# Tuning an antibody Fv against Desulfobacter sulfite reductase

The starting design was an antibody Fv set against a mostly helical face of sulfite reductase from Desulfobacter sp. All structures and binding outcomes here came from computational prediction, not experiment.

Target sequence: MPEVEFGGESFTVDEDGFIDSYDNWSDNWVNHVKGVEGIEELTDEHRLVIKILQEYYEKNGIAPMVRVLCKVTGFKLKHIYELFPSGPGKGACKMAGLPKPTGCV

Starting Fv: VH: DVQLQESGPGLVKPSQSLSLTCTVTGYSITGPSSWNWIRQFPGNELEWMGYISNNGNTYYNPSLKSRISITRDTSKNQFFLQLNPVTTEDTATYYCARMWKATKDLDYWGQGTLVTVSA VL: DIKMTQSPSLMSASPGEKVTMTCSASSSITNVYWYQQKPRSSPKPWIYLTSFLASGVPARFSGSGSGTSYSLTISSMEAEDAATYYCQQSSSYPFTFGAGTKLEIK

Backbone model:
Amino acid sequence: MPEVEFGGESFTVDEDGFIDSYDNWSDNWVNHVKGVEGIEELTDEHRLVIKILQEYYEKNGIAPMVRVLCKVTGFKLKHIYELFPSGPGKGACKMAGLPKPTGCV
Amino acid sequence: DVQLQESGPGLVKPSQSLSLTCTVTGYSITGPSSWNWIRQFPGNELEWMGYISNNGNTYYNPSLKSRISITRDTSKNQFFLQLNPVTTEDTATYYCARMWKATKDLDYWGQGTLVTVSA
Amino acid sequence: DIKMTQSPSLMSASPGEKVTMTCSASSSITNVYWYQQKPRSSPKPWIYLTSFLASGVPARFSGSGSGTSYSLTISSMEAEDAATYYCQQSSSYPFTFGAGTKLEIK
Repeated sequence: MPEVEFGGESFTVDEDGFIDSYDNWSDNWVNHVKGVEGIEELTDEHRLVIKILQEYYEKNGIAPMVRVLCKVTGFKLKHIYELFPSGPGKGACKMAGLPKPTGCV
Repeated sequence: DVQLQESGPGLVKPSQSLSLTCTVTGYSITGPSSWNWIRQFPGNELEWMGYISNNGNTYYNPSLKSRISITRDTSKNQFFLQLNPVTTEDTATYYCARMWKATKDLDYWGQGTLVTVSA
Repeated sequence: DIKMTQSPSLMSASPGEKVTMTCSASSSITNVYWYQQKPRSSPKPWIYLTSFLASGVPARFSGSGSGTSYSLTISSMEAEDAATYYCQQSSSYPFTFGAGTKLEIK
């Protein structure tokens, strides 16, 4: 499997760039995906989305559906795309360290 | 439902060791969180004592430096505080709490356990 | 260590009044976190990342600020809001709390 290095830390990723194990998530992973997404600044809204995704995933074993993410954050889908250019699945779920799930698309 | 519960002796003699257990239910301590001990003194002042991360790495308040140890048992979903030696100034209510790494908030707290250090 | 200074230490408000309490940091921090504590209870998460309400917190609460100056506001005081409020920073080790603002209902 491919490996990615950031901040002196190595990550094993799948062919789509998702981290191989959620338990390996770290601030360096977040900053790696920030660069891949072309995000200039990580904001508190980014951190809110990451927390909601991670918390849901840890409780349920799957990512939330987009409508649930929008409801809990209070953000419209358009705003999720403004925060994460690749969207809730390939952007937000990836940054949150979740596996590539069907529920985030 | 995530729940944290502190347990341990309520009375400890000066110069001895304080040992507390936090039992976590409804959430695995191996997720992207750190596991914290916070105490509240009789005058209501709150002090962050330290944490153990999901990777097993620890970070301690320098004020407690050589006296504090935080450990865990992932198979029991528990983490532990040891403070040694204690003085009467360590009398406080001790809380365990989860910090979510992404947002750095202490989002779940236990009920707290009063520890009195007295001869 | 970053010292968190809360003001006032004690305040009272009548039902319906706007309440504002402040939290200053001795050096710049990224965010402040607020906790509500009632007697014989643990602190409850109230506001995180400076401005986001914890689950179950009434919409009359808000948080704001940046750098060294932060505040918690209640748009219209209710009796259930009487409690002690603590601010906390997680930007620098050790994490530190303010001494609290005790809010009483008149």

H: and L: mark the binder's heavy and light chains, numbered sequentially along each, and unprefixed residues are the target's. CDR-H3 lay between Trp25 and the helix spanning Asp44 to Glu58. CDR-H1 reached Tyr22, Trp25 and Glu58, while the light chain covered Asp44, Glu45 and Leu48. Each mutant was built on and compared with the baseline, the best design so far.

## 1. H:Trp100 and H:Lys101

The first mutant changed H:tryptophan 100 to phenylalanine and H:lysine 101 to leucine, both in CDR-H3. The tryptophan had lain against Lys51, Gln54, Glu55 and Glu58, hydrogen bonding to Gln54, while the lysine touched Trp25.

Predicted affinity rose, making this the baseline. Phenylalanine lost the hydrogen bond and the Glu58 contact, and H:Arg98 switched its salt bridge from Glu55 to Glu58. Leucine still met Trp25 and may have suited its greasy ring better.

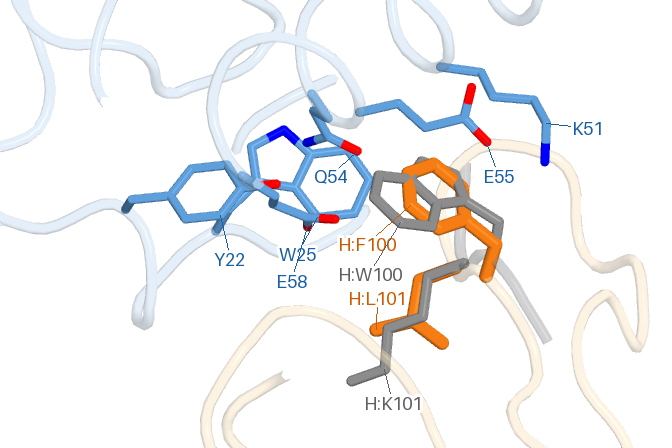
H:Phe100 and H:Leu101 near Trp25, Lys51 and Gln54, with old side chains gray, new ones orange and target residues blue. In every panel, a dashed line is a polar contact in that particular model; some don't hold up in repeat predictions, and the text doesn't count them.

## 2. H:Asn54 and L:Tyr48

H:asparagine 54 to aspartate came with L:tyrosine 48 to tryptophan. The CDR-H2 asparagine had hydrogen bonded to the Asp23 backbone, and the framework tyrosine rested on Leu48 and Lys51.

The pair was predicted to diminish binding and was dropped. Tryptophan kept both contacts, but aspartate lost the hydrogen bond, plausibly because it cannot donate one.

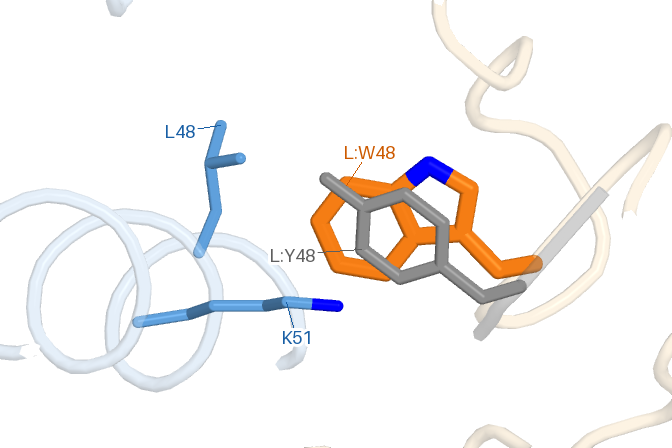
L:tyrosine 48 to tryptophan beside Leu48 and Lys51.

## 3. H:Tyr27, H:Leu101 and H:Thr103

This mutant combined H:tyrosine 27 to leucine, H:leucine 101 to glutamate and H:threonine 103 to lysine. The originals had respectively hydrogen bonded to Glu58, touched Trp25, and contacted Arg47 and Lys51.

Predicted affinity fell sharply, and the baseline stood. The model could not place this binder reliably, so explanations are speculative, though lysine beside two basic residues could have been repelled.

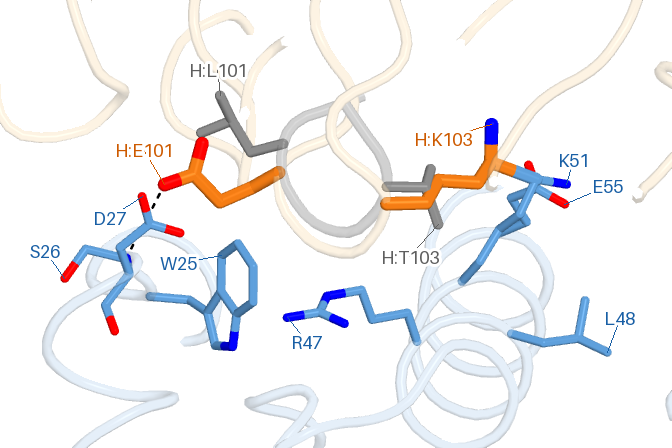
H:leucine 101 to glutamate and H:threonine 103 to lysine near Trp25, Arg47 and Lys51.

## 4. H:Arg98, H:Asp105 and L:Leu49

The substitutions were H:arginine 98 to aspartate, H:aspartate 105 to glutamine and L:leucine 49 to isoleucine. The first two originals had formed salt bridges with Glu58 and Lys51, respectively, and the leucine touched Asp44.

These were predicted to diminish binding greatly and were discarded. No dependable binding geometry emerged. Removing two charge pairs and putting an acid near Glu58 was a likely cause.

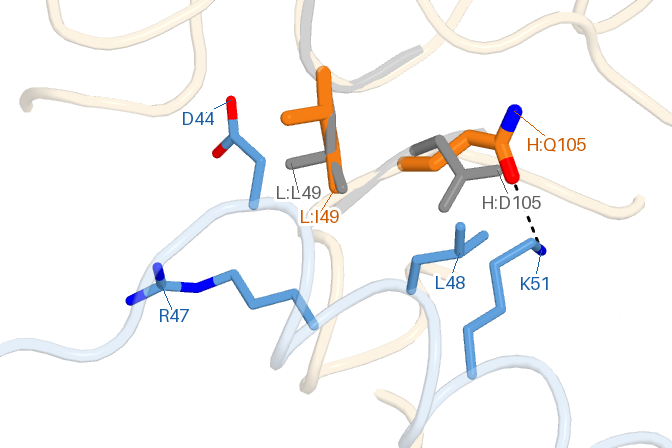
L:leucine 49 to isoleucine and H:aspartate 105 to glutamine near Asp44 and Lys51.

## 5. H:Pro32 and H:Phe100

H:proline 32 to glycine accompanied H:phenylalanine 100 to tyrosine. The CDR-H1 proline had nestled against Tyr22 and Trp25, and the phenylalanine against Lys51, Gln54 and Glu55.

Predicted affinity fell steeply, so neither was kept. Tyrosine added hydrogen bonds to Gln54 and the Glu55 backbone, but glycine only grazed the aromatics. Lost packing and a floppier loop may have outweighed those bonds.

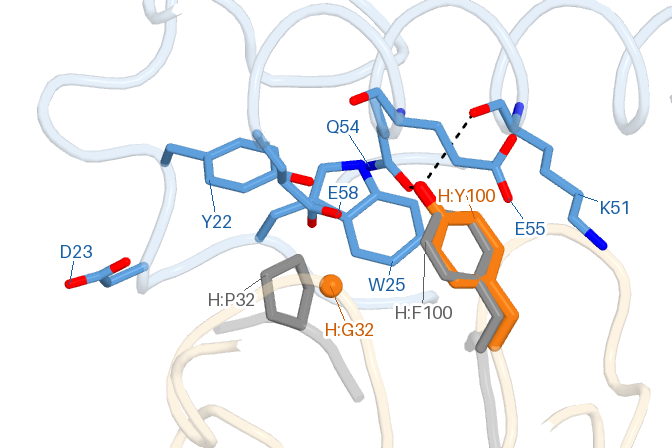
H:Gly32 and H:Tyr100 with Tyr22, Trp25, Gln54 and Glu55.

## 6. H:Thr30 and L:Tyr48

Next came H:threonine 30 to glutamine and L:tyrosine 48 to lysine. The threonine had hydrogen bonded to Asp23, and the tyrosine covered Leu48 and Lys51.

The mutant was set aside after a large fall in predicted affinity. Glutamine lost the hydrogen bond, while lysine gave up the ring's packing and brought positive charge near Lys51. Either could have hurt.

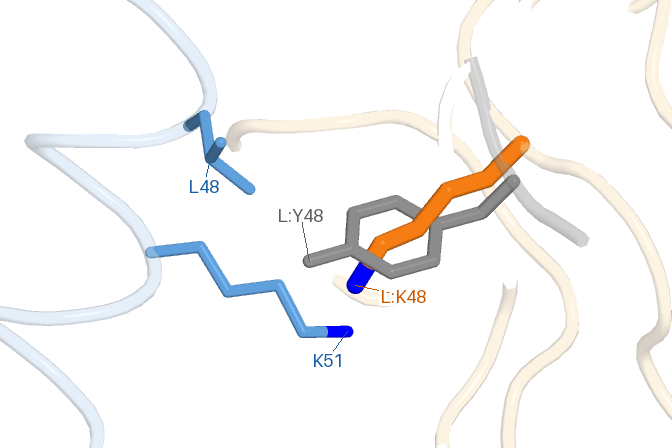
L:tyrosine 48 to lysine beside Leu48 and Lys51.

## 7. H:Ala102 and H:Asp107

H:alanine 102 to valine was paired with H:aspartate 107 to asparagine. The alanine had touched Trp25 and Ile50, its backbone hydrogen bonding to Arg47. The aspartate formed a salt bridge with Lys51 but sat close to Glu55.

Together they were predicted to boost binding and entered the baseline. Valine packed against Trp25, Arg47, Ile50 and Lys51, while asparagine made little contact. Fuller packing or relief of repulsion from Glu55 could explain the gain.

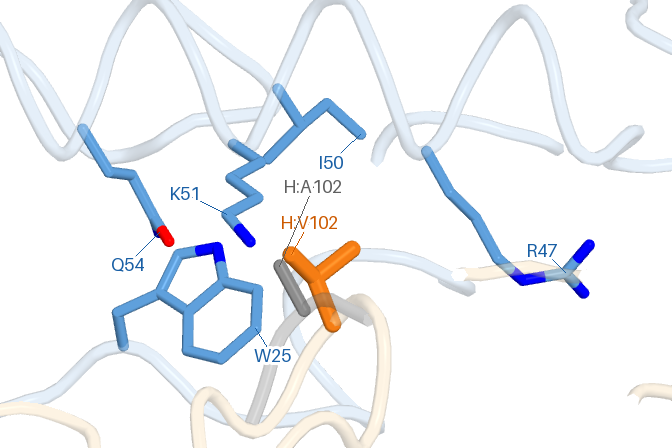
H:alanine 102 to valine among Trp25, Arg47, Ile50 and Lys51.

## 8. H:Asn55, H:Phe100 and L:Tyr48

This mutant carried H:asparagine 55 to lysine, H:phenylalanine 100 to tryptophan and L:tyrosine 48 to phenylalanine. The asparagine had lacked a stable partner. Both rings touched Lys51, the phenylalanine also meeting Gln54 and Glu55, and the tyrosine Leu48.

Predicted affinity rose, and all three were carried forward. Lysine formed a salt bridge with Glu9, tryptophan regained Glu58 and the Gln54 hydrogen bond, and L:Phe48 kept its predecessor's contacts. The added interactions probably helped, though their shares were not separable.

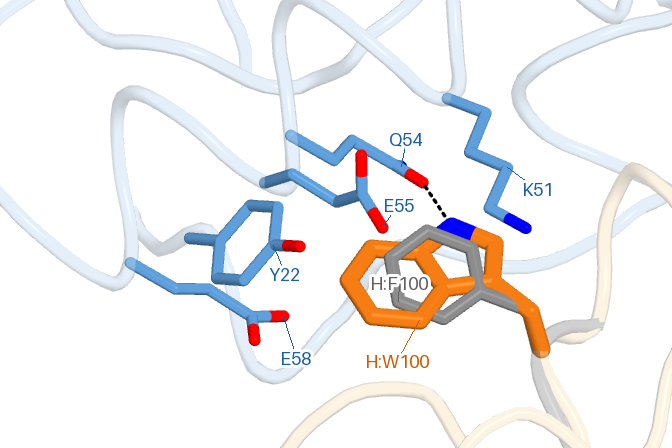
H:phenylalanine 100 to tryptophan against Lys51, Gln54, Glu55 and Glu58.

## 9. H:Val102 and L:Tyr93

H:valine 102 to alanine came with L:tyrosine 93 to serine. The valine had touched Trp25, Arg47, Ile50 and Lys51, while the CDR-L3 tyrosine had no lasting contact.

Predicted affinity held about level, and the baseline stayed. Serine found no partner, and alanine kept only Trp25 and Ile50, suggesting that valine's extra packing mattered little.

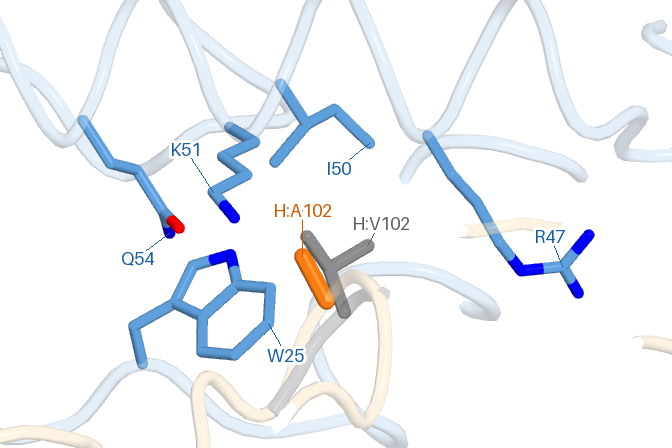
H:valine 102 to alanine near Trp25 and Ile50.

## 10. H:Gly31 and H:Arg98

Here H:glycine 31 to glutamate joined H:arginine 98 to methionine. The glycine had brushed Asp23, and the arginine paired with Glu58.

The combination was predicted to diminish binding and was dropped. Glutamate touched Tyr22 but sat near Asp23 and Glu58, while methionine had no steady partner. Hydrogen bonds from H:Tyr27 and H:Trp100 also disappeared. Added negative charge probably suited this acidic patch poorly.

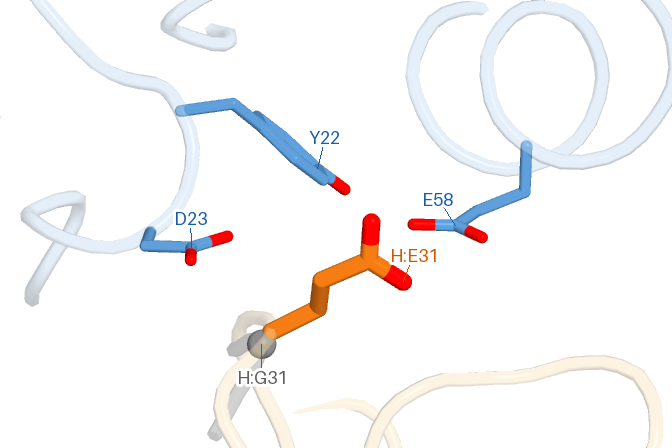
H:glycine 31 to glutamate near Tyr22, Asp23 and Glu58.

## 11. H:Pro32, H:Trp100 and H:Thr103

The changes were H:proline 32 to isoleucine, H:tryptophan 100 to aspartate and H:threonine 103 to tyrosine. The originals had covered Tyr22 and Trp25, the helix from Lys51 to Glu58, and Arg47 and Lys51, respectively.

Predicted affinity fell heavily, leaving the baseline in place. Isoleucine and tyrosine retained their partners, but aspartate held only Lys51, and H:Tyr27 and H:Arg98 lost Glu58. Aspartate's new salt bridge apparently could not replace a broad ring.

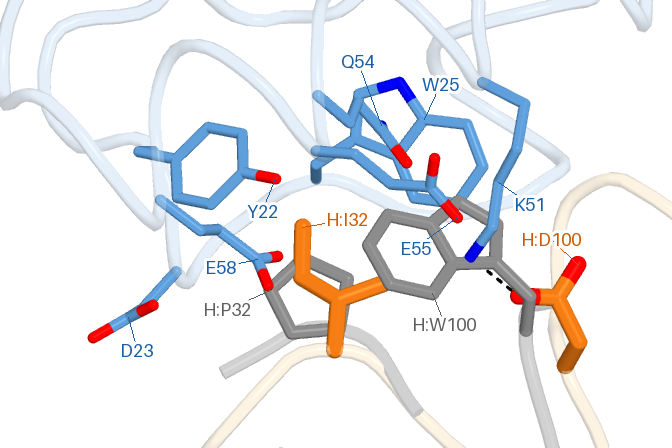
H:Asp100 and H:Ile32 with Tyr22, Trp25, Lys51 and Glu58.

## 12. L:Asn31 and L:Ser91

L:asparagine 31 to aspartate accompanied L:serine 91 to asparagine. The CDR-L1 asparagine had hydrogen bonded to Asp44, and the serine had no regular contact.

Predicted affinity was essentially unchanged, and neither was adopted. L:Asn91 remained unengaged, while aspartate traded the hydrogen bond for a like charge near Asp44. The contacts did not explain this tolerance.

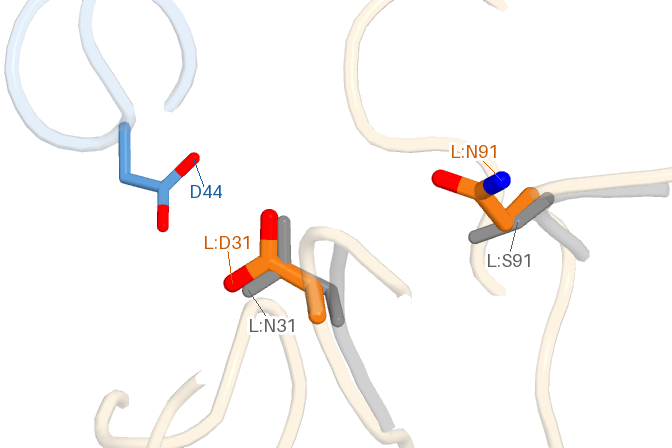
L:asparagine 31 to aspartate and L:serine 91 to asparagine, shown with Asp44.

## 13. H:Pro32 and L:Leu49

H:proline 32 to tyrosine came with L:leucine 49 to tyrosine. The proline had rested on Tyr22 and Trp25, and the CDR-L2 leucine on Asp44.

Both were discarded when predicted affinity fell. The tyrosines additionally reached Gln54 and Arg47, respectively, but H:Trp100 lost Glu58 and L:Phe52 lost Asp44. The extra bulk may have displaced neighbors.

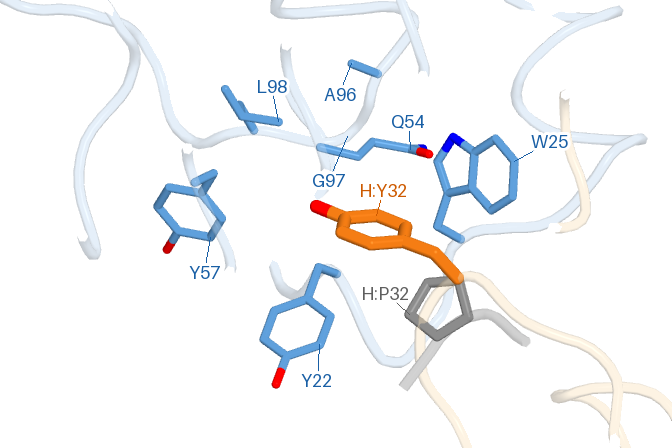
H:proline 32 to tyrosine near Tyr22, Trp25 and Gln54.

## 14. H:Lys55, H:Asp105 and L:Phe48

This mutant made H:lysine 55 to arginine, H:aspartate 105 to isoleucine and L:phenylalanine 48 to tyrosine substitutions. The lysine had paired with Glu9 and the aspartate with Lys51, while the ring covered Leu48 and Lys51.

The set was predicted to diminish binding and was not retained. Arginine kept Glu9 and added a hydrogen bond to the Asn24 backbone, and tyrosine packed as before. Isoleucine's loss of the Lys51 salt bridge was the likeliest cost.

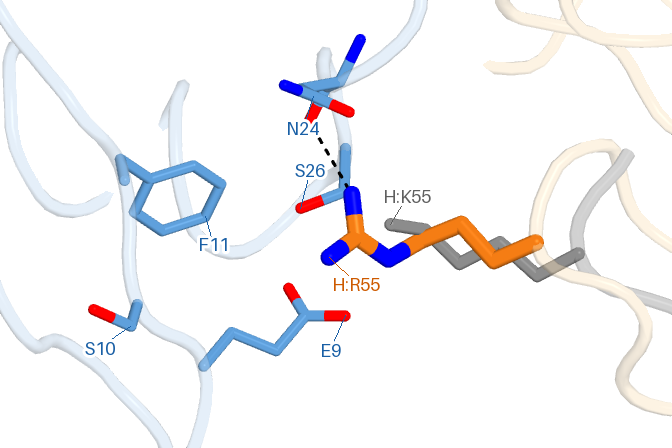
H:lysine 55 to arginine near Glu9 and Asn24.

## 15. H:Asn107 and L:Asn31

H:asparagine 107 to glutamine was combined with L:asparagine 31 to valine. The former had skimmed Lys51 and Glu55, and the latter hydrogen bonded to Asp44.

Predicted affinity hardly moved, so the baseline remained. Glutamine gained a hydrogen bond to Glu55 while valine lost the one to Asp44. These may have canceled, or both may have been minor.

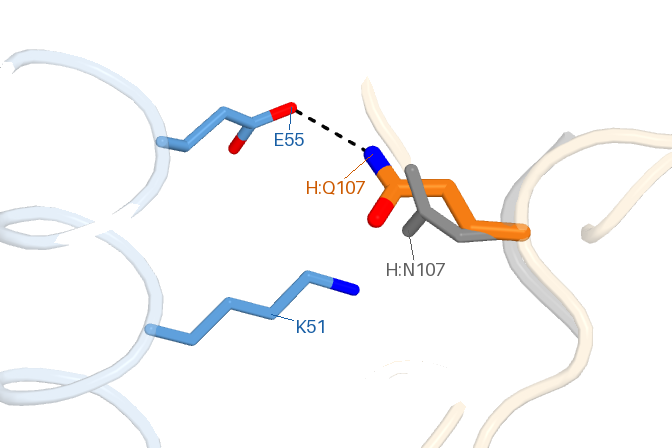
H:asparagine 107 to glutamine near Lys51 and Glu55.

## 16. H:Pro32 and H:Leu101

H:proline 32 to leucine went with H:leucine 101 to phenylalanine. Both originals had touched Trp25, and the proline also met Tyr22.

Predicted affinity fell, and the pair was dropped. Those contacts survived and H:Leu32 added Asp23, but H:Lys55 lost Glu9. Larger side chains around Trp25 may have shifted the loops.

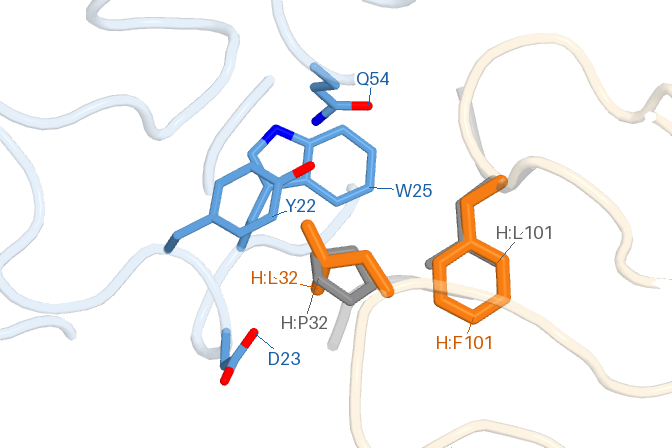
H:Leu32 and H:Phe101 with Tyr22, Asp23 and Trp25.

## The best design and what the target favored

Mutant 8 was best overall, with a confidently modeled interface and predicted affinity far above the start. It differed from the start at H:Lys55, H:Leu101, H:Val102, H:Asn107 and L:Phe48.

Final Fv: VH: DVQLQESGPGLVKPSQSLSLTCTVTGYSITGPSSWNWIRQFPGNELEWMGYISNKGNTYYNPSLKSRISITRDTSKNQFFLQLNPVTTEDTATYYCARMWLVTKDLNYWGQGTLVTVSA VL: DIKMTQSPSLMSASPGEKVTMTCSASSSITNVYWYQQKPRSSPKPWIFLTSFLASGVPARFSGSGSGTSYSLTISSMEAEDAATYYCQQSSSYPFTFGAGTKLEIK

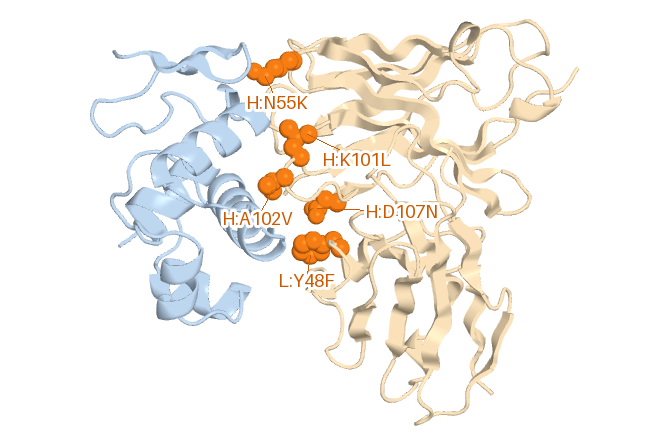
The final complex, with the target pale blue, the binder pale orange and side chains differing from the start as orange spheres.

Substitutions always came in groups, so individual preferences remain inferences. The predictions favored aromatics along the helix: H:Trp100 over Lys51 to Glu58, H:Tyr27 at Glu58, and L:Phe48 and L:Phe52 on Leu48. Around Trp25 they favored modest nonpolar side chains, namely H:Pro32, H:Leu101 and valine or alanine at H:102. Every mutant replacing that proline fared worse.

They also favored complementary charges, with H:Arg98 at Glu58, H:Asp105 at Lys51 and H:Lys55 at Glu9, alongside a neutral amide at H:107. L:31, L:91 and L:93 appeared tolerant. The predictions argued against acids near Asp23 or Glu58, lysine beside Lys51, and extra bulk around Trp25.